Target, a MoaD/ThiS family protein from Candidatus Lokiarchaeota: MKEMNSITIELRIFANLRDILGFKITKLDITKGSTIRDLLFYIRDNFSAGADFIQNVLDSTGEKMLPYVKILINGRILMGSNLLKTEINEENSVIAIFPPVGGG

Starting design, a 77-residue minibinder: SSEEEELEKRRLDILFEFLDEISDLVYEGRVTEEELEEYLRIARKMKKSEIFKAEGAQSILQLIESYIKEAIKKLSQ

Predicted structure:
């Protein structure tokens, strides 16, 4: 049973991140108002390859995205120094995580 | 409206599937420069379409175009 403060999101994973996690698309239940950072750490902690995933998305401090990794909410690319603090509040939001071409 | 939201979600799905196909081919090394040029032409045509004029769709299409251009640049080196 879904808790009152929970929303369902669709997570889309691309290219080498797909090989790491083993799926292209999944549905996740998260706490309404979770940040992008909260979501990335949720993936780290709740998927068997989560440690490998997070190393390909965040720097070693967990404070910054690695260069050229893109995160989109409902098609809009998140930008700026505060992108990891962006809150996810809407039921059925689509979150896409897209890696760079051939490293950087 | 709910109907408009569902239609836009389907448009975004189409664009995400296009991005997925291109990025997989590039990542796996299974695409030629000529094929990427054709995908670039298609992406540019989509950007001009009334179907994909909403901000989210345009943002994904800009990402697709930029990704293809970078992939072409890497193949031509």
């Amino acid at each position: 049973m879904k808790e009152m403060n929970s929303i369902t999101i669709e997570l889309r994973i691309f290219a080498n991140l797909r090989d790491i996690l083993g799926f292209k698309i999944t549905k996740l239940d998260i706490t309404k108002g979770s940040t992008i950072r909260d979501l990335l750490f949720y993936i780290r902690d709740n998927f068997s390859a989560g440690a490998d995933f997070i190393q390909n998305v965040l720097d070693s401090t967990g404070e910054k995205m690695l260069p050229y990794v893109k995160i989109l909410i409902n098609g809009r690319i998140l930008m700026g120094s505060n992108l990891l603090k962006t809150e996810i509040n809407e039921e059925n939001s689509v979150i896409a995580i897209f890696p760079p071409v051939g490293g950087g | 409206s709910s109907e408009e939201e569902e239609l836009e979600k389907r448009r975004l799905d189409i664009l995400f599937e296009f991005l997925d196909e291109i990025s997989d081919l590039v990542y796996e090394g299974r695409v030629t420069e000529e094929e990427l040029e054709e995908y670039l032409r298609i992406a540019r045509k989509m950007k001009k379409s009334e179907i994909f004029k909403a901000e989210g769709a345009q943002s994904i299409l800009q990402l697709i175009e930029s990704y293809i251009k970078e992939a072409i640049k890497k193949l031509s080196q």

The site centres on the target's strands, where F14, L72, A96 and F98 form a hydrophobic patch beside R12. Around it lie a helix bearing N16, R18 and D19, a loop from N74 to I77, and a tail carrying V101. The binder meets this surface with helices 1 and 3. None of these binders has been made or tested, so all structures and binding effects are predictions.

What happens if the binder takes D13→T and Y67→A together? D13 forms a salt bridge with target R12 but sits near the like-charged target E10, while Y67 rests against target F98 and V101. Predicted affinity decreases sharply, and the variant cannot be placed reliably. Losing the tyrosine ring plausibly uncovers hydrophobic surface, although either substitution could be responsible.

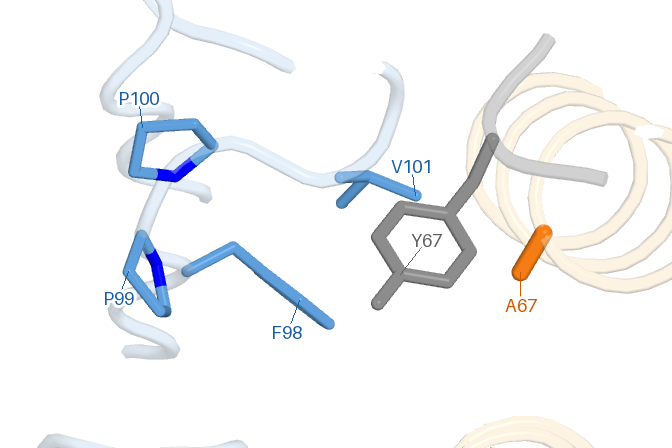
Y67→A beside target F98 and V101, with the old side chain gray, the new one orange and target residues blue. The close-ups each come from a single predicted structure, whose polar contacts are dashed; the description keeps to bonds found in a majority of the models.

How does the starting design take to K9→H and L19→F? Its K9 pairs with target E10, and its L19 lies against target F14 and F98. The modelled interaction gets much weaker, with no dependable pose. A rigid ring may crowd the leucine's space, and histidine probably gives up the salt bridge.

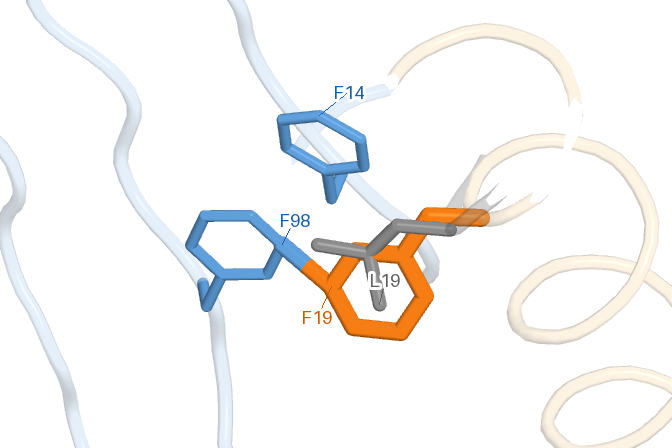
L19→F beside target F14 and F98.

What about F16→L with L63→R? The binder's F16 covers target R12, F14 and A96, and its L63 meets target L72 and F98. This variant is predicted to bind far worse, and its placement is uncertain. Shrinking one central side chain while bringing a charge onto the hydrophobic patch seems a costly combination.

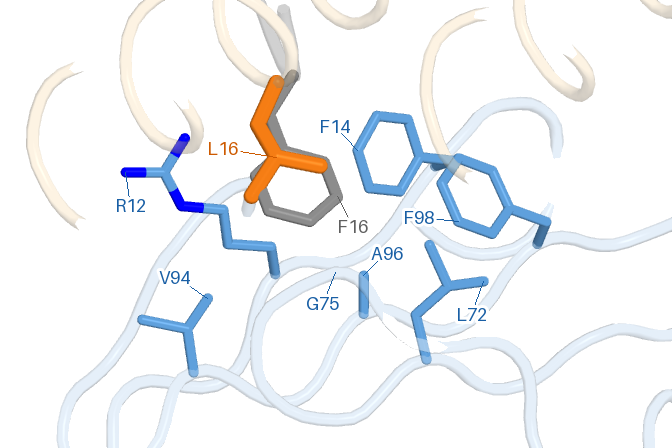
F16→L among target R12, F14, A96 and F98.

Suppose the binder receives D20→E and E70→F: which way does it go? D20 touches target F14 and pairs with target K24, while E70 lies against target V101. Predicted affinity decreases. E20 stays on target F14 but switches its salt bridge to target R18. F70 still meets target V101, but the binder's K74 loses its hold on that valine, including a backbone hydrogen bond, which may explain part of the decline.

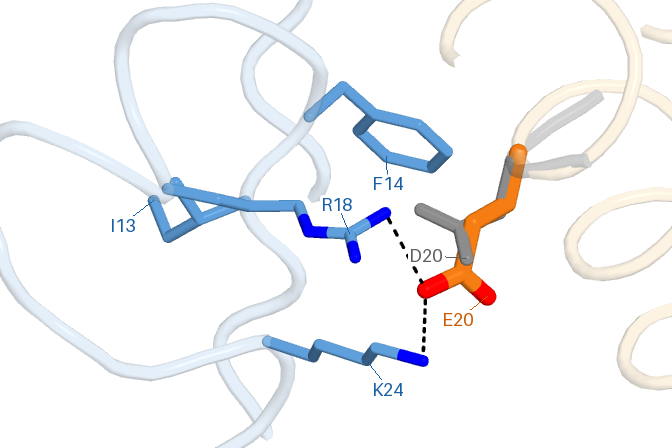
D20→E near target F14, R18 and K24.

What follows from L12→Y and Y27→A? The binder's L12 only grazes target N74 and G75, whereas its Y27 lies across target A15, N16 and D19 and hydrogen-bonds to that aspartate. The modelled interaction becomes far weaker, and no trustworthy complex emerges. Alanine can supply neither the ring nor the hydroxyl, though added bulk at position 12 may matter too.

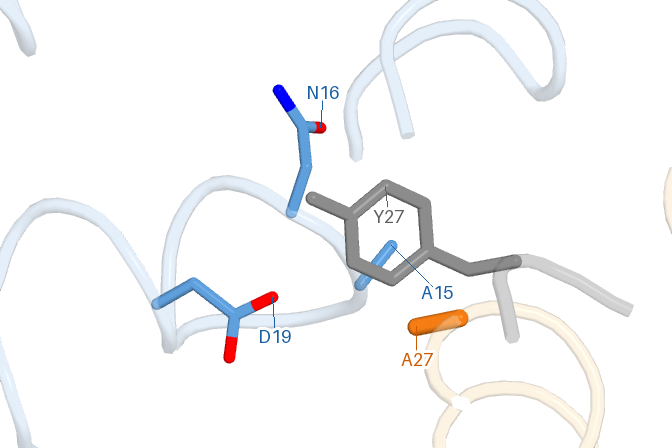
Y27→A beside target A15, N16 and D19.

And K9→R with K74→Y? In the binder, K9 pairs with target E10, and K74 touches target V101 and hydrogen-bonds to its backbone. Predicted affinity increases, making this variant the current lead. R9 now leans on target V94, and Y74 covers target V101 and G102. Broader packing may outweigh the lost polar contacts, which include the salt bridge from binder E55 to target R76, but neither substitution can be credited alone.

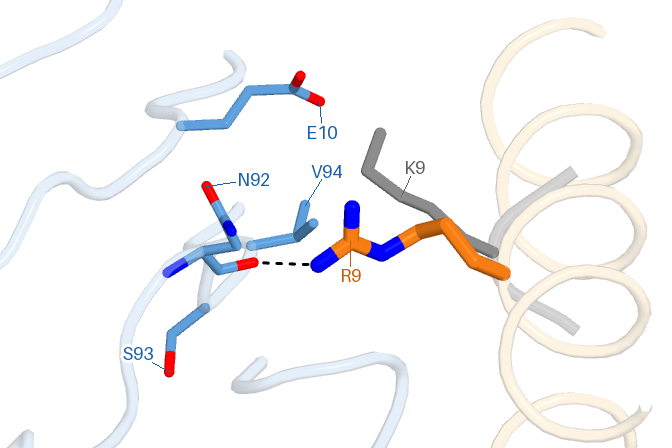
K9→R near target E10 and V94.

Where do L19→V and Y27→M take the current lead? L19 sits on target F14 and F98, and Y27 spans target A15, N16 and D19. The variant is predicted to bind much worse. V19 keeps both partners, but M27 no longer reaches target D19. Binder L63 gains target K70, while binder F16, E17 and S23 lose target V94, K24 and F98 respectively, suggesting that helix 1 sits less snugly.

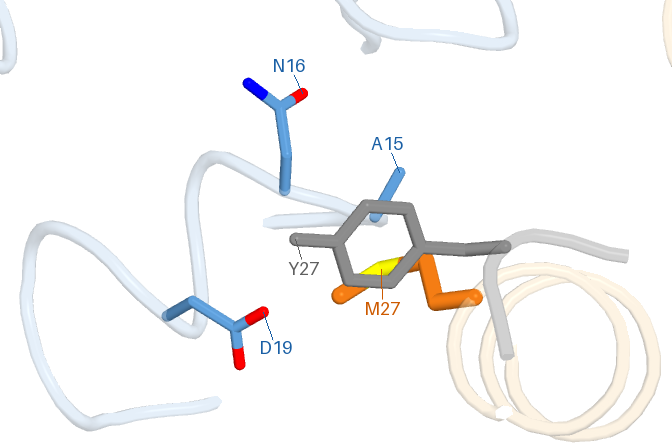
Y27→M beside target A15, N16 and D19.

What do two serines do, D13→S and D24→S? The binder's aspartates form salt bridges with target R12 and R18 respectively, and D13 began close to target E10. The modelled interaction gets stronger, so both serines enter the current lead. Each hydrogen-bonds to the same arginine as before, although binder R9 leaves target V94. Serine may keep a useful polar contact while easing repulsion from target E10, but the two substitutions are not tested separately.

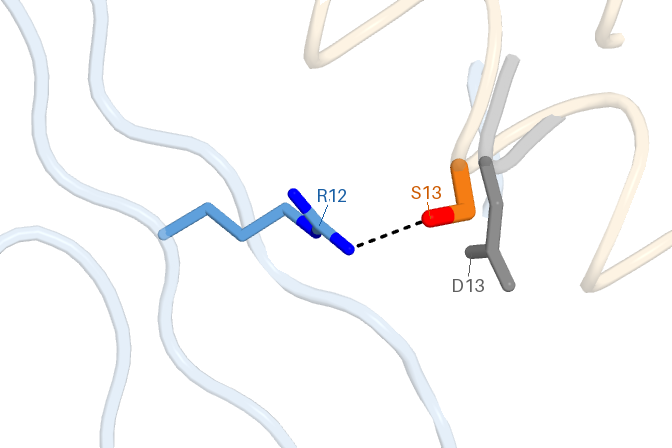
D13→S beside target R12.

How do Y27→K and G56→N fare? Y27 has its hydrogen bond to target D19, and the binder's G56 just brushes target N74, G75 and R76. There is a steep decrease in predicted affinity. Yet K27 keeps target A15 and N16 and forms a salt bridge with target D19, while N56 touches target G75 and hydrogen-bonds to the backbone of target N74. These contacts do not explain the loss.

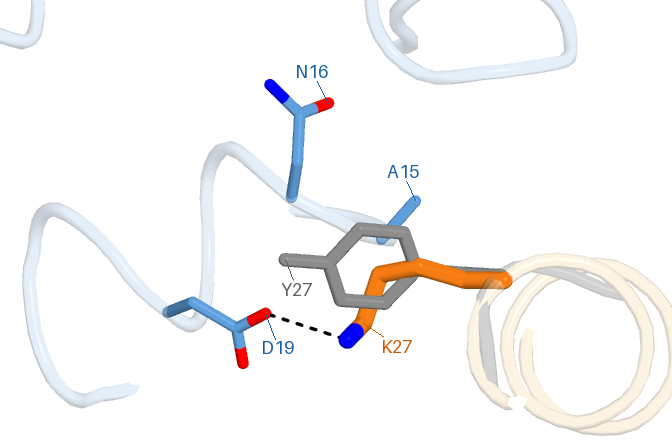
Y27→K beside target A15, N16 and D19.

What should we expect of L19→Q and I60→L? The binder's L19 contacts target F14 and F98, and its I60 rests on target G75. The pair is predicted to bind far worse. Q19 stays against the same rings, where an amide is probably poorly satisfied, and L60 makes a backbone hydrogen bond with target G75. Despite some new contacts elsewhere, binder S23 and Y67 come away from target F98, and binder Y27 lies less closely against target D19.

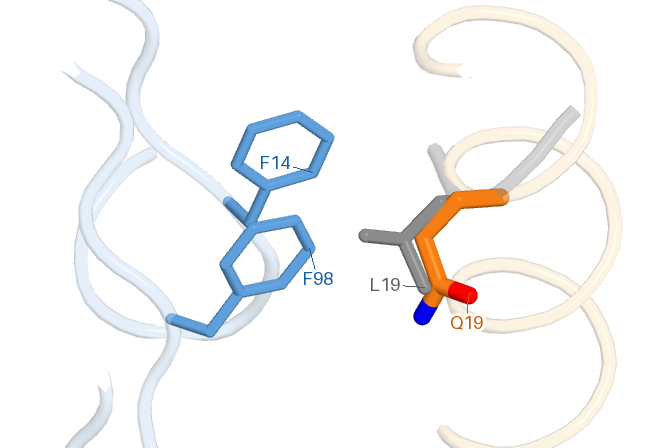
L19→Q beside target F14 and F98.

Now take L12→H and E70→G: what changes? In the current lead, L12 lies against target N74, and E70 hardly reaches target V101. The modelled interaction weakens greatly. H12 only skims target N74 and G75, and G70 remains marginal. Binder F16 trades target V94 for L72, and binder L63 trades target F98 for K70. The central packing seems to shift, and glycine may also destabilize helix 3.

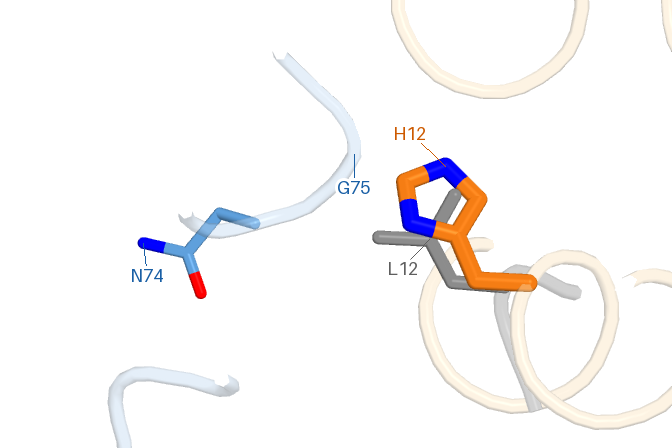
L12→H beside target N74 and G75.

What comes of R9→E and L12→G? The binder's R9 is by now only loosely near target N92, while its L12 contacts target N74. Predicted affinity decreases steeply, and the binding geometry is in doubt. Glycine removes the leucine's packing and may loosen helix 1, while glutamate could be repelled by target E10.

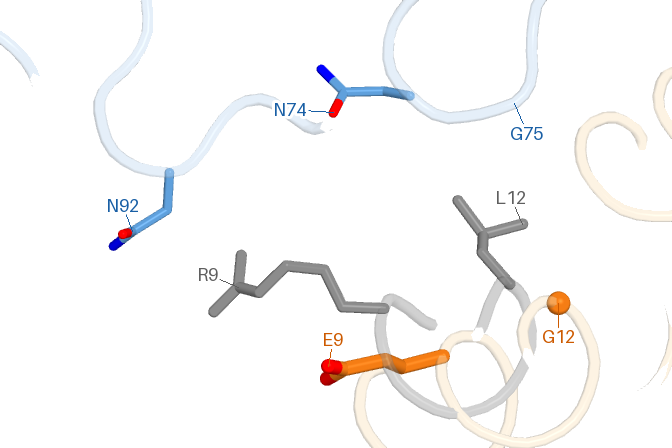
L12→G and R9→E near target N74, G75 and N92.

What if L12→H is paired with L19→M? These binder leucines meet target N74 and the target's F14 and F98, respectively. This variant is predicted to bind much worse. M19 retains both rings, but H12 has only a faint contact with the loop. Binder F16 again leaves target V94, moving toward target L72 and F98, and binder S23 and Y67 lose target F98. The repeated shift points toward histidine, without clearing methionine.

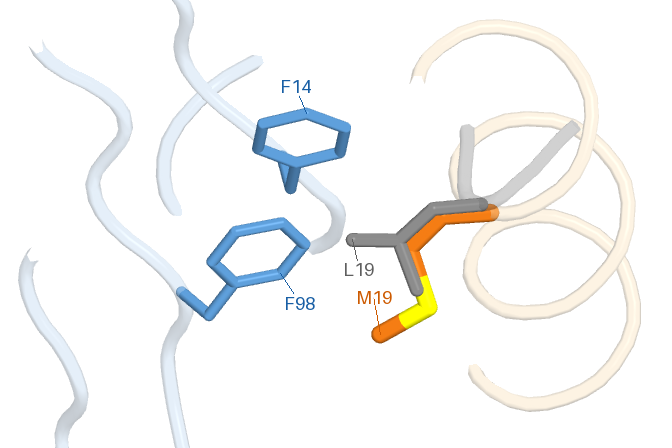
L19→M beside target F14 and F98.

How about D20→F and S59→E? In the current lead, D20 touches target F14 and pairs with target R18 and K24, while S59 hydrogen-bonds to the backbone of target G75 and I77. The modelled interaction is far weaker, with no credible pose. Phenylalanine cannot replace the salt bridges, and glutamate may be too long to fit against the loop.

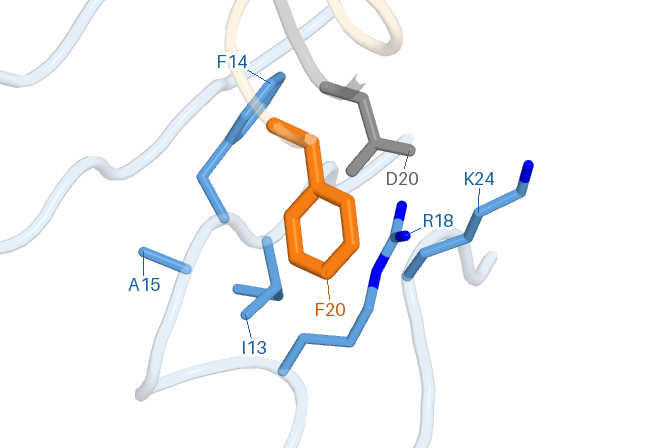
D20→F near target F14, R18 and K24.

What is the effect of S59→D with Y74→R? The binder's S59 bonds to the backbone of target G75 and I77, and its Y74 covers target V101 and G102. Predicted affinity is essentially unchanged, and the current lead stays. D59 keeps the bond to target I77 and adds a salt bridge with target R76. R74 touches target V101 and bonds to its backbone but misses target G102. Gains and losses may cancel.

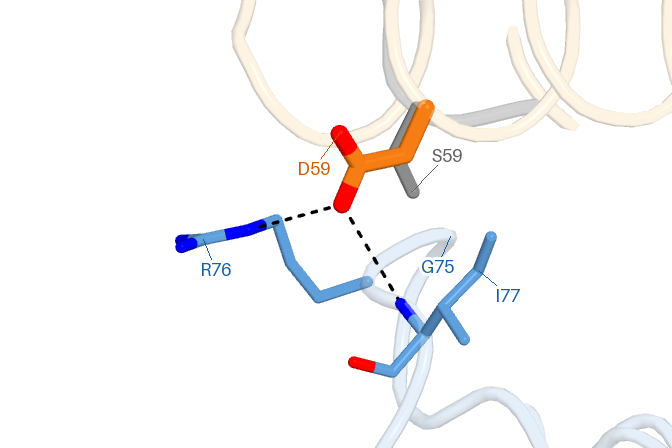
S59→D beside target G75, R76 and I77.

What happens with E28→R and S59→G? The binder's E28 has no lasting contact with the target, while S59 still has its hydrogen bonds to target G75 and I77. The variant is predicted to bind better and becomes the current lead. R28 finds no steady partner either, and G59 scarcely meets the loop, but binder I60 gains a backbone-to-backbone hydrogen bond with target G75. Glycine may let helix 3 settle closer, though an indirect effect of R28 remains possible.

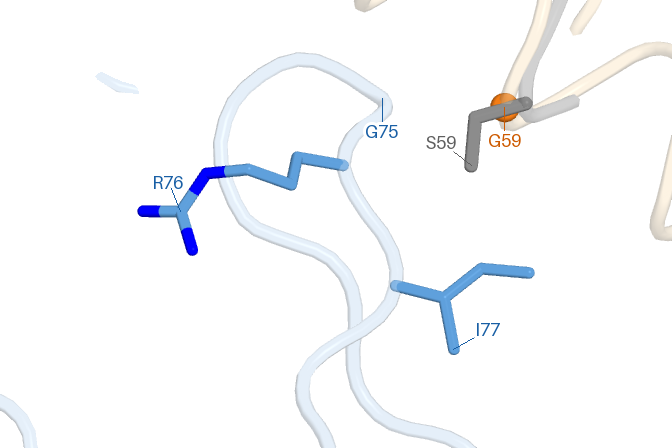
S59→G beside target G75, R76 and I77.

How does the current lead respond to L12→Q and R41→A? L12 rests against target N74, and R41, on binder helix 2, makes no sustained target contact. The modelled interaction gets much weaker. A41 is likewise out of contact, Q12 merely brushes target N74 and G75, and binder F16 loses target V94, as it did with histidine at position 12. Leucine may help seat its neighbor, although R41 could matter to the binder's fold.

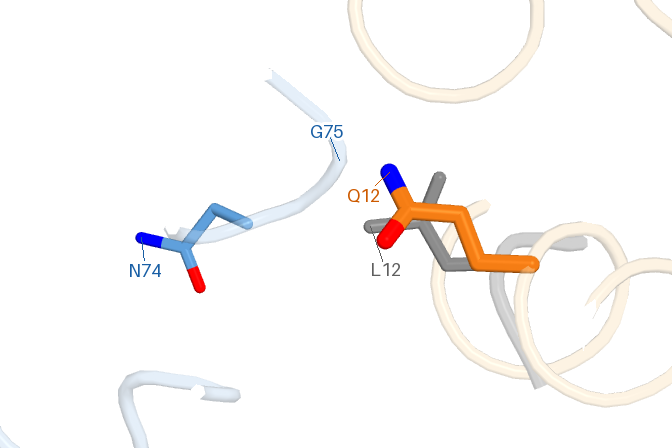
L12→Q beside target N74 and G75.

What do G59→F and A71→V bring? The binder's G59 lightly touches target G75 and I77, and its A71 is similarly marginal at target V101. Predicted affinity decreases greatly, and the pose is unreliable. A large ring probably obstructs the approach to the loop, and β-branched valine may also suit the helix less well.

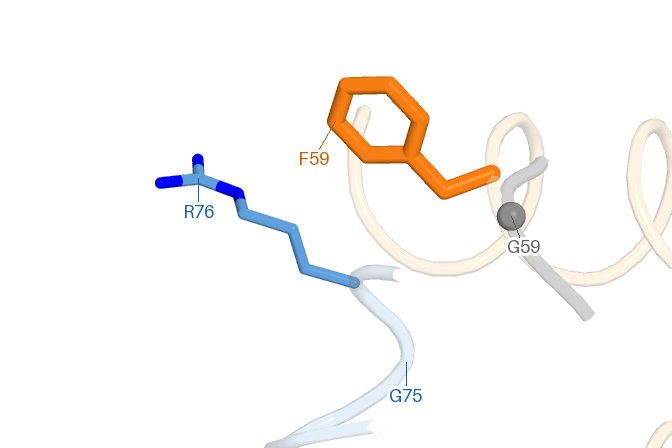
G59→F beside target G75 and R76.

The best design overall carries K9→R, D13→S, D24→S, E28→R, S59→G and K74→Y. It is predicted to bind far better than the start, with a confidently modelled interface.

Final design: SSEEEELERRRLSILFEFLDEISSLVYRGRVTEEELEEYLRIARKMKKSEIFKAEGAQGILQLIESYIKEAIKYLSQ

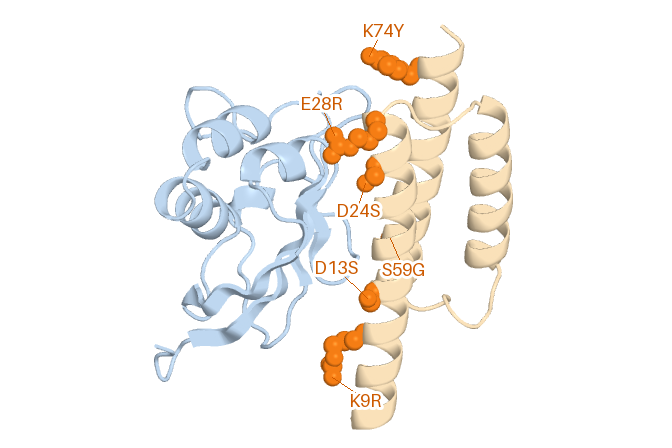
The final complex, with the target pale blue, the binder pale orange and side chains that differ from the start as orange spheres.

What does this target want from a binder? Since substitutions come in pairs, each preference is an inference. The predictions favor a hydrophobic centre of binder F16, L19, L63 and Y67 over target F14, L72, A96 and F98, flanked by binder L12 at target N74. They favor aromatic residues at the edges, with binder Y27 bonding to target D19 and binder Y74 covering target V101 and G102. Binder E17 and D20 supply acids for target R12, R18 and K24, while serines suffice at binder positions 13 and 24. A compact residue at binder position 59, glycine in the best design, suits the loop where binder I60 meets target G75.

The predictions argue against polar or charged groups in the hydrophobic centre, replacing binder L12, L19 or Y27, and bulk at binder position 59. An added salt bridge or hydrogen bond is not, by itself, enough to increase predicted affinity.